Side-chain substitutions in a minibinder for a DUF488 domain-containing protein

The binder covers a surface of the target, a DUF488 domain-containing protein, made of loops and neighboring helices, where leucine and tryptophan lie among charged side chains. The binder is a helical protein of 87 residues. All structures and outcomes here come from computational prediction, and none was measured in the lab.

Target sequence: MGKLQVKRIYEAPEETDGSRVLVDQLWPRGIKKEKAELTAWEKAIAPTNELRKAFGHDPEKFPAFAQKYEDELEKSPESGAFLEKIKSFLETGNVTLLYGAKDPEHNNAVVLKEWIEKKSAAQ

Starting binder: SYVEQILEVAAAFTNEGEYFIYANRAWDLMNRASEADADETPEDFFAELLRRAGDDAHARRFLIRVIRDYFDYYDPDGFEEFMRALQ

Structure prediction before any mutation:
Amino acid sequence: MGKLQVKRIYEAPEETDGSRVLVDQLWPRGIKKEKAELTAWEKAIAPTNELRKAFGHDPEKFPAFAQKYEDELEKSPESGAFLEKIKSFLETGNVTLLYGAKDPEHNNAVVLKEWIEKKSAAQ
Amino acid sequence: SYVEQILEVAAAFTNEGEYFIYANRAWDLMNRASEADADETPEDFFAELLRRAGDDAHARRFLIRVIRDYFDYYDPDGFEEFMRALQ
């Protein structure tokens, strides 16, 4: 079983990244698709653009953002298939959730990683 | 083309309260264009959108707002840099 990790997409790909999964709804600025070395682009489980805009990457808004994003994940019909995909990837190596935001502590990938770990512990 | 479809979205946007309905459609089309052409960056596509909008002030206002909201997510300083590079 590999490790579930988060990494900013602008950092260079590494073999220890394993399966590289972009979890933003929009394609990142300045990156050509082939250079990203993605295993998957999971647009459907990323925060809605409305929520992304409301958060604006303000650390003071992060707790509210995290709760709302978790609510979106719980309601999404895509979440079950996504969780099974991540579990499958972890059986063969590491999984790295990629994000574009500049703040390494207050971003959607951090929330998603904790949510995945929570869902896995409850099963 | 995806450019033509996005210009149609821009033309249809007339109600400020519906901005995200139209913006989400535009962003979905931008993502599909990116999936179809692995070598194109969002910046190159944005530049083509604005070029194709030409002098259509209505379309340009919508597209510039959509592009600004895209940059606000990834690179808050990037929008001004992008707009400067077009001049």

Each variant is built on and compared with the reference, the best design so far.

What does P42W do in the binder's third helix? The modelled interaction gets much stronger, and this variant becomes the reference. Proline rested against target W27, whereas tryptophan hydrogen-bonds to that residue's backbone and touches target L26 and R29. The wider contact may explain the gain in this setting, though the whole binder also shifts.

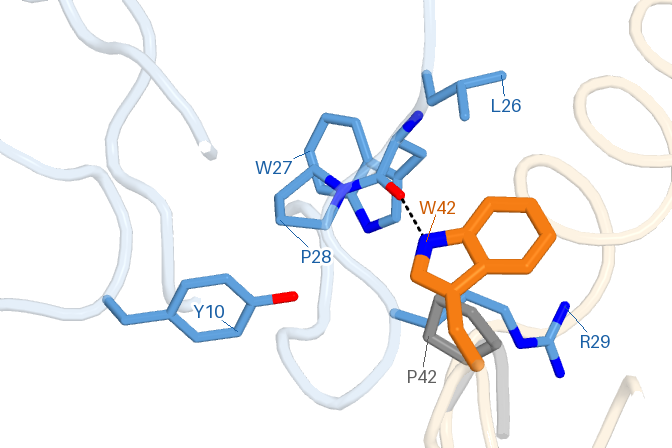
P42W near target L26, W27, P28 and R29, with the old binder laid onto the new pose, the old side chain gray, the new one orange and target residues blue. These views use one predicted model apiece and draw its polar contacts as dashes; the text goes by what most predictions agree on, which may be fewer bonds.

How does Y73L fare in the fourth helix? It is strongly disfavored by the calculation. Tyrosine lay against target R52, F55 and F65 and hydrogen-bonded to N108. The variant cannot be placed reliably, suggesting that this particular arrangement depends on the tyrosine.

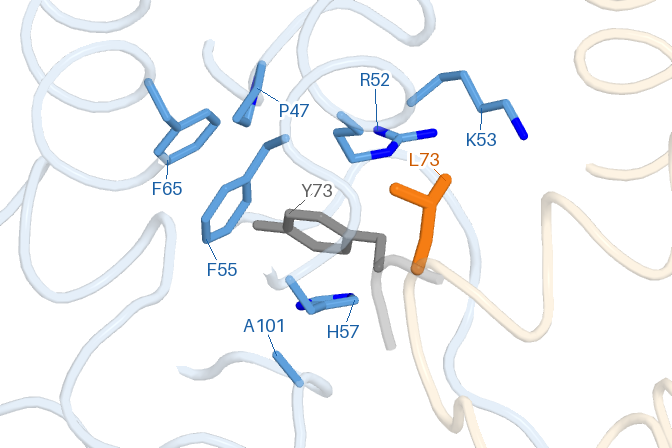
Y73L among target R52, F55, H57 and F65.

What follows from I6A+D37G? The modelled interface improves, and both substitutions are carried forward. Binder position 6, in the first helix, has no stable target contact either way, while loop position 37 loses a backbone hydrogen bond to target R29. The binder shifts, bringing its T41 against target G30. Glycine's flexibility may allow this, but neither substitution is tested alone.

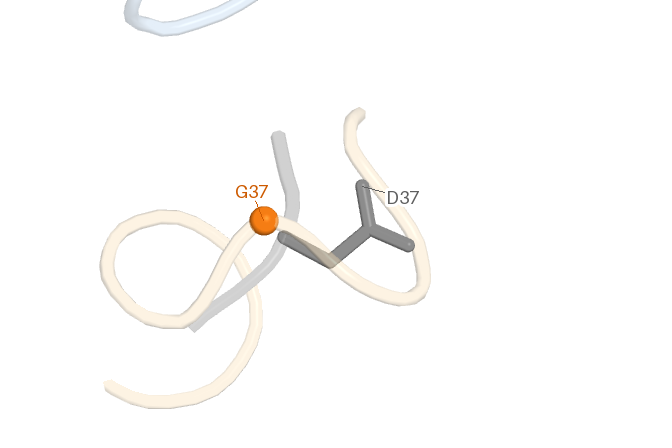
D37G, with the old binder overlaid on the new pose and no target residue close enough to draw.

Does F20E+Y73L help or hurt? It is expected to hurt badly. Binder F20, in the second helix, lay against target E50 and K53, and glutamate puts a like charge beside E50. Binder L73 gives up tyrosine's hydrogen bonds to target N108 and settles by N49, R52 and K53. Either change could contribute.

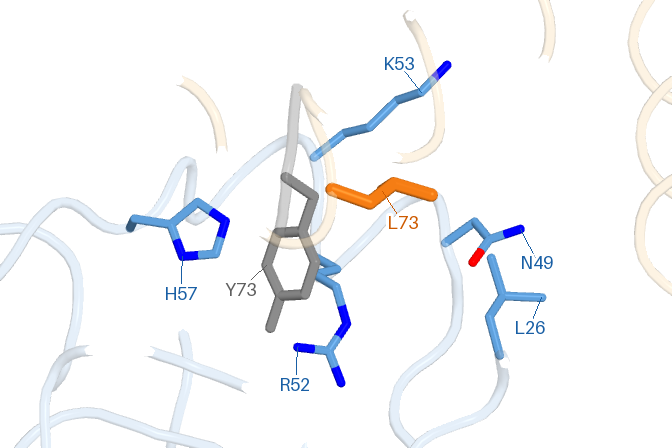
Y73L near target N49, R52 and K53, with the old binder overlaid on the new pose.

What happens with W27L+Y73L+Y74V? The modelled interaction gets much weaker. Binder position 27 keeps target L26 but loses N49, and position 73 again loses target N108. Binder Y74 reached target D24, L26, R52, G100 and A101, whereas valine reaches only L26. This variant cannot show which loss matters.

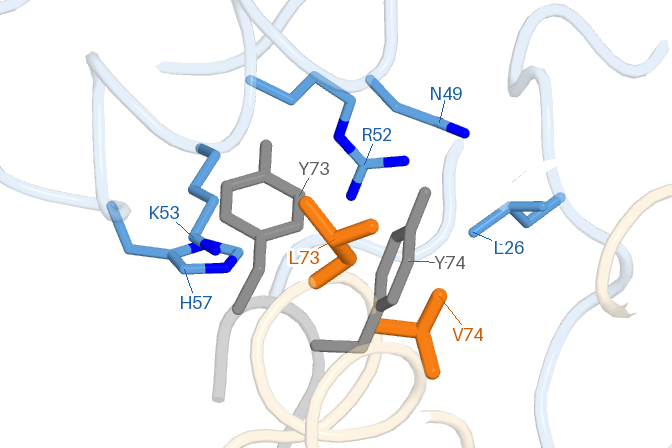
Y73L+Y74V near target L26, R52 and H57, with the old binder overlaid on the new pose.

How does the second helix respond to N31M? The predicted effect is strongly negative. Asparagine hydrogen-bonded to the backbone of target Q25 and W27. Methionine touches target L26, W27 and W41 without making those bonds, so nonpolar contact seems a poor replacement for them.

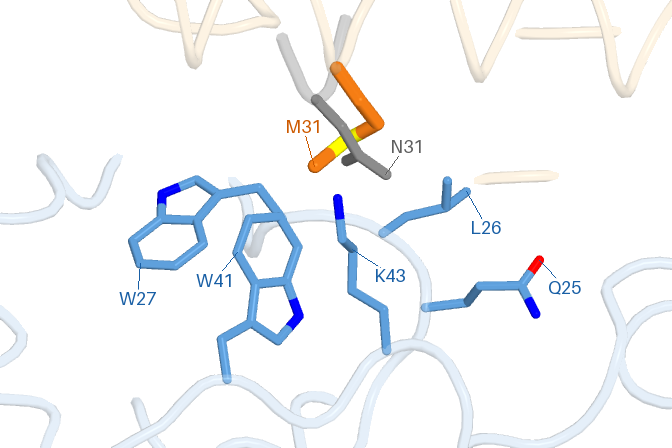
N31M beside target Q25, L26, W27 and W41.

What about W27L alone? The modelled interface deteriorates sharply. The binder's tryptophan, in the second helix, spanned target L26 and N49, while leucine meets only L26. The broad ring is probably needed to cover that distance, and its loss could be enough to explain the earlier triple variant.

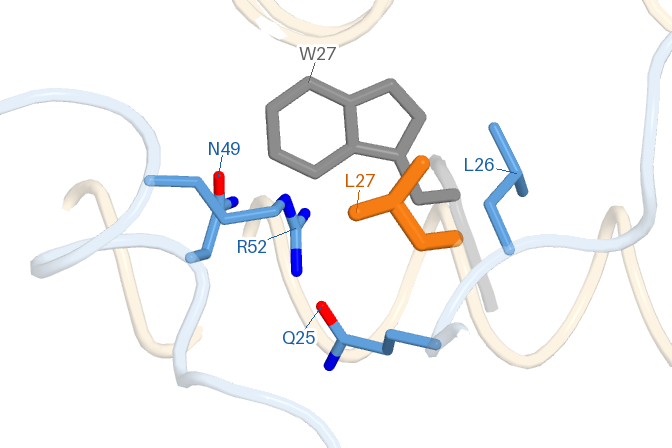
Binder W27L near target L26, N49 and R52.

What comes of Y70R+D75F+P76A, in the fourth helix and the following loop? The calculation strongly disfavors it and finds no dependable placement. In the reference, binder Y70 touched target L26 and R29 and hydrogen-bonded to the R29 backbone. Binder D75 formed salt bridges with target R29 and K102, and binder P76 leaned on target H57. Adding a positive charge and removing a negative one near R29 is a plausible cause, though the effects are not separated.

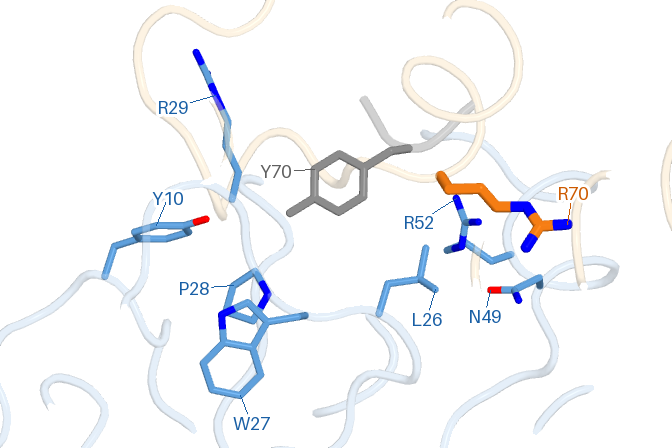
Y70R near target L26, W27 and R29, with the variant laid onto the earlier design's pose.

Where does W42P+Y73L+Y74V lead? The modelled interaction gets stronger, and all three substitutions enter the reference. The restored binder P42 nestles against target W27, P28 and R29, where tryptophan had been touching P28 and R29. Binder L73 trades the bonds to target N108 for contact with L26, N49 and K53, stays against R52, and hydrogen-bonds through its backbone to R52 and H57. Binder V74 retains target L26.

Every earlier variant with L73 also carried W42. The smaller residues may therefore suit an arrangement that proline permits, although no single substitution can take the credit. A side chain's value can depend on the rest of the binder.

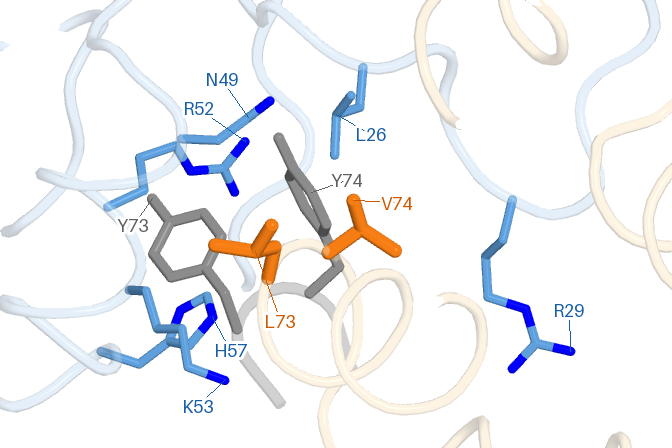
Y73L+Y74V by target L26, N49, R52 and K53, with the old binder overlaid on the new pose.

What is the effect of D69Q in the fourth helix? The prediction is essentially unchanged, and the reference keeps aspartate. A salt bridge with target K53 becomes a simple contact, which suggests that this charge pair contributes little.

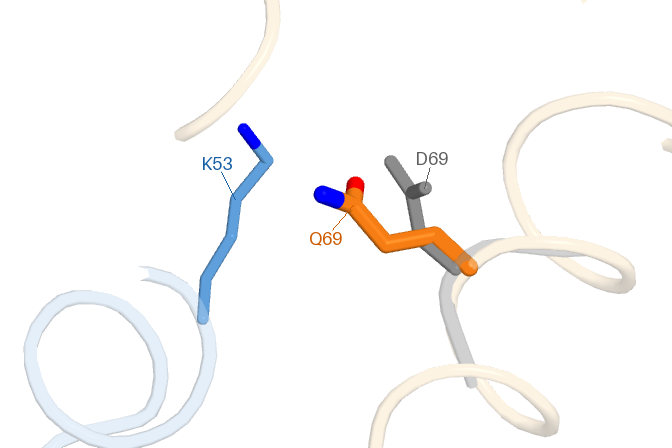
D69Q beside target K53.

How does N31H+L73F compare? It is expected to hurt considerably. Binder H31 keeps the hydrogen bond to the target W27 backbone but loses the one to Q25. Binder F73 has the same neighbors as leucine but loses the backbone bond to target H57. The result fits a preference for asparagine at 31, as N31M suggested, though phenylalanine may share the blame.

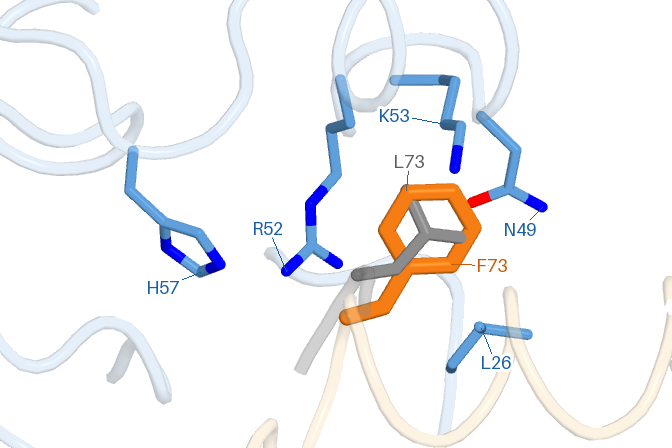
L73F among target L26, N49, R52, K53 and H57.

What does D39L+V74K+G78Y bring? The modelled interface deteriorates despite new polar contacts. Binder K74 forms a salt bridge with target D24, and Y78 in the fifth helix hydrogen-bonds to target R29, which glycine only grazed. Loop position 39 loses a faint contact with target K32. Meanwhile binder E43 and E81 lose their salt bridges to R29, which may outweigh the additions.

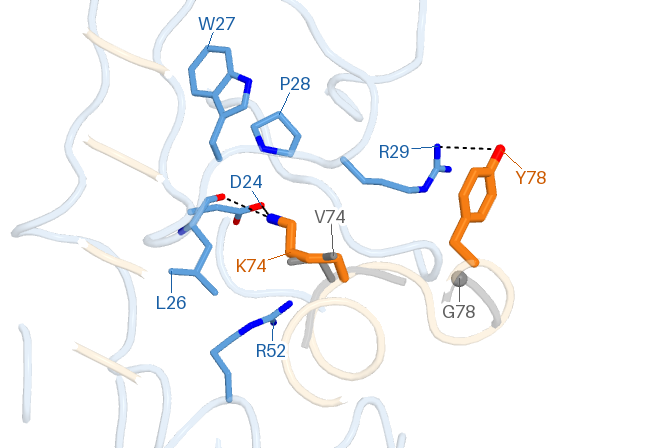
V74K+G78Y near target D24, L26 and R29.

What if the loop after the fourth helix carries P76R? The predicted effect is negative. Proline rested on target H57, whereas arginine hydrogen-bonds to target Y10 and lies near R8 and R29. Repulsion from those arginines, or the loss of proline's rigidity, could be responsible.

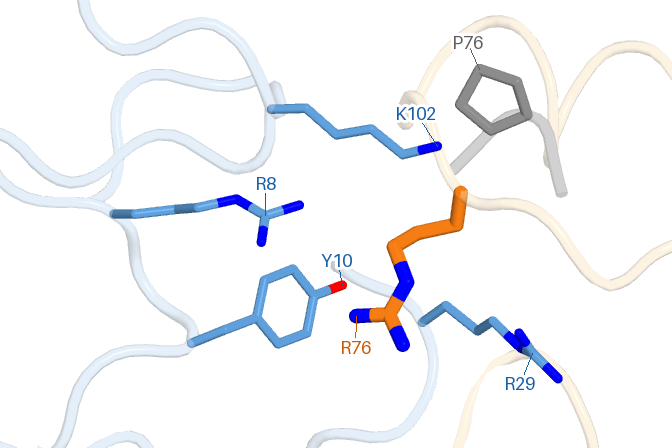
P76R near target R8, Y10 and R29, with the old binder overlaid on the new pose.

How is E43D received in the third helix? The modelled interaction gets weaker. Aspartate keeps the salt bridge to target R29 but loses the hydrogen bond to the G30 backbone, and binder P42 loses contact with target P28 and R29. The charge is the same, so glutamate's extra reach appears to matter.

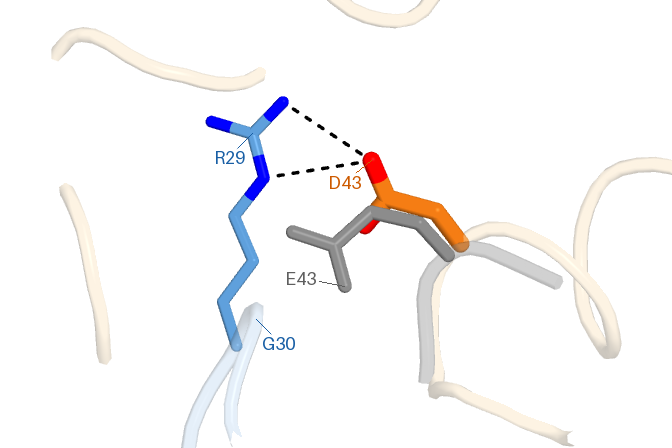
E43D beside target R29 and G30.

What results from F20L+E43K? The pair is heavily disfavored by the calculation. Binder L20 only brushes target E50, where phenylalanine covered E50 and K53. The new lysine replaces a salt bridge to target R29 with a like charge, and binder E81 loses its bridge to R29 too. Charge reversal is a likely contributor, but its share cannot be separated from that of the lost ring.

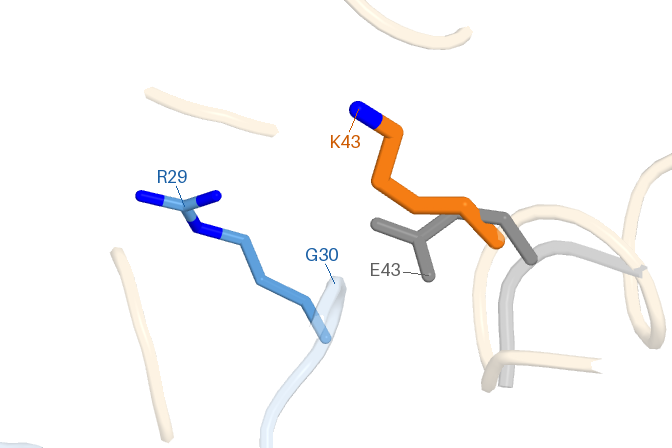
Binder E43K beside target R29 and G30.

What does E40F+T41W do in the loop before the third helix? It is expected to hurt. Binder position 40 goes from grazing target I31 and K32 to touching target W27, and position 41 extends from target G30 to I31 and K32 as well. However, binder P42 loses target P28 and R29, and binder E43 loses its bond to G30. The bulky rings may displace these neighbors.

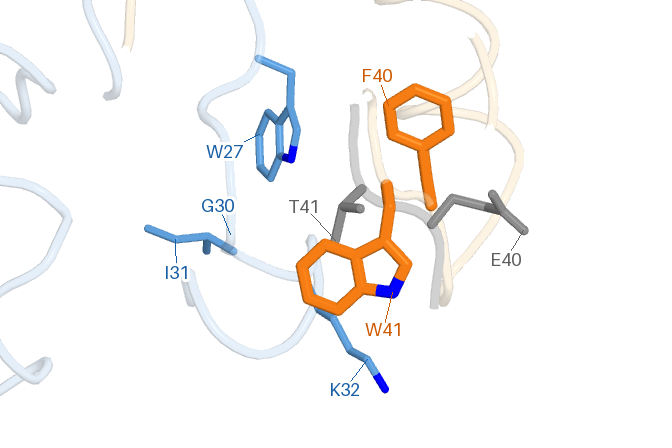
Binder E40F+T41W near target W27, G30, I31 and K32.

The best design overall is the reference produced by W42P+Y73L+Y74V. It differs from the start by I6A+D37G+Y73L+Y74V, and its modelled interaction is much stronger, with a confidently predicted interface.

Final binder: SYVEQALEVAAAFTNEGEYFIYANRAWDLMNRASEAGADETPEDFFAELLRRAGDDAHARRFLIRVIRDYFDLVDPDGFEEFMRALQ

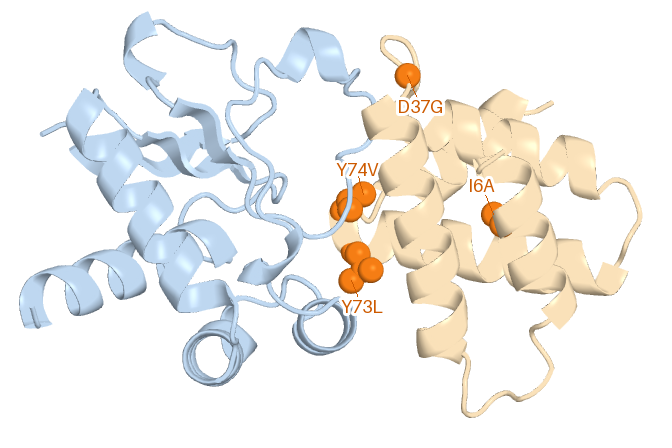
The final complex, with the target pale blue, the binder pale orange and side chains that differ from the start as orange spheres.

The predictions favor a binder that meets the target's Q25 to G30 loop with hydrogen bonds to its backbone and acids around R29. On the binder, that means asparagine at 31 and the full length of glutamate at 43, probably supported by Y70, D75 and E81. They also favor a large aromatic at binder position 27, spanning target L26 and N49, and, less certainly, F20 against target E50 and K53. Compact nonpolar residues at binder positions 42, 73 and 74 do well as a set, while position 69 tolerates a neutral amide.

The calculations disfavor pairing binder L73 with W42, placing positive charge near target R29, and loading binder positions 40 and 41 with rings. New contacts are not expected to help when they come at the expense of those around target R29.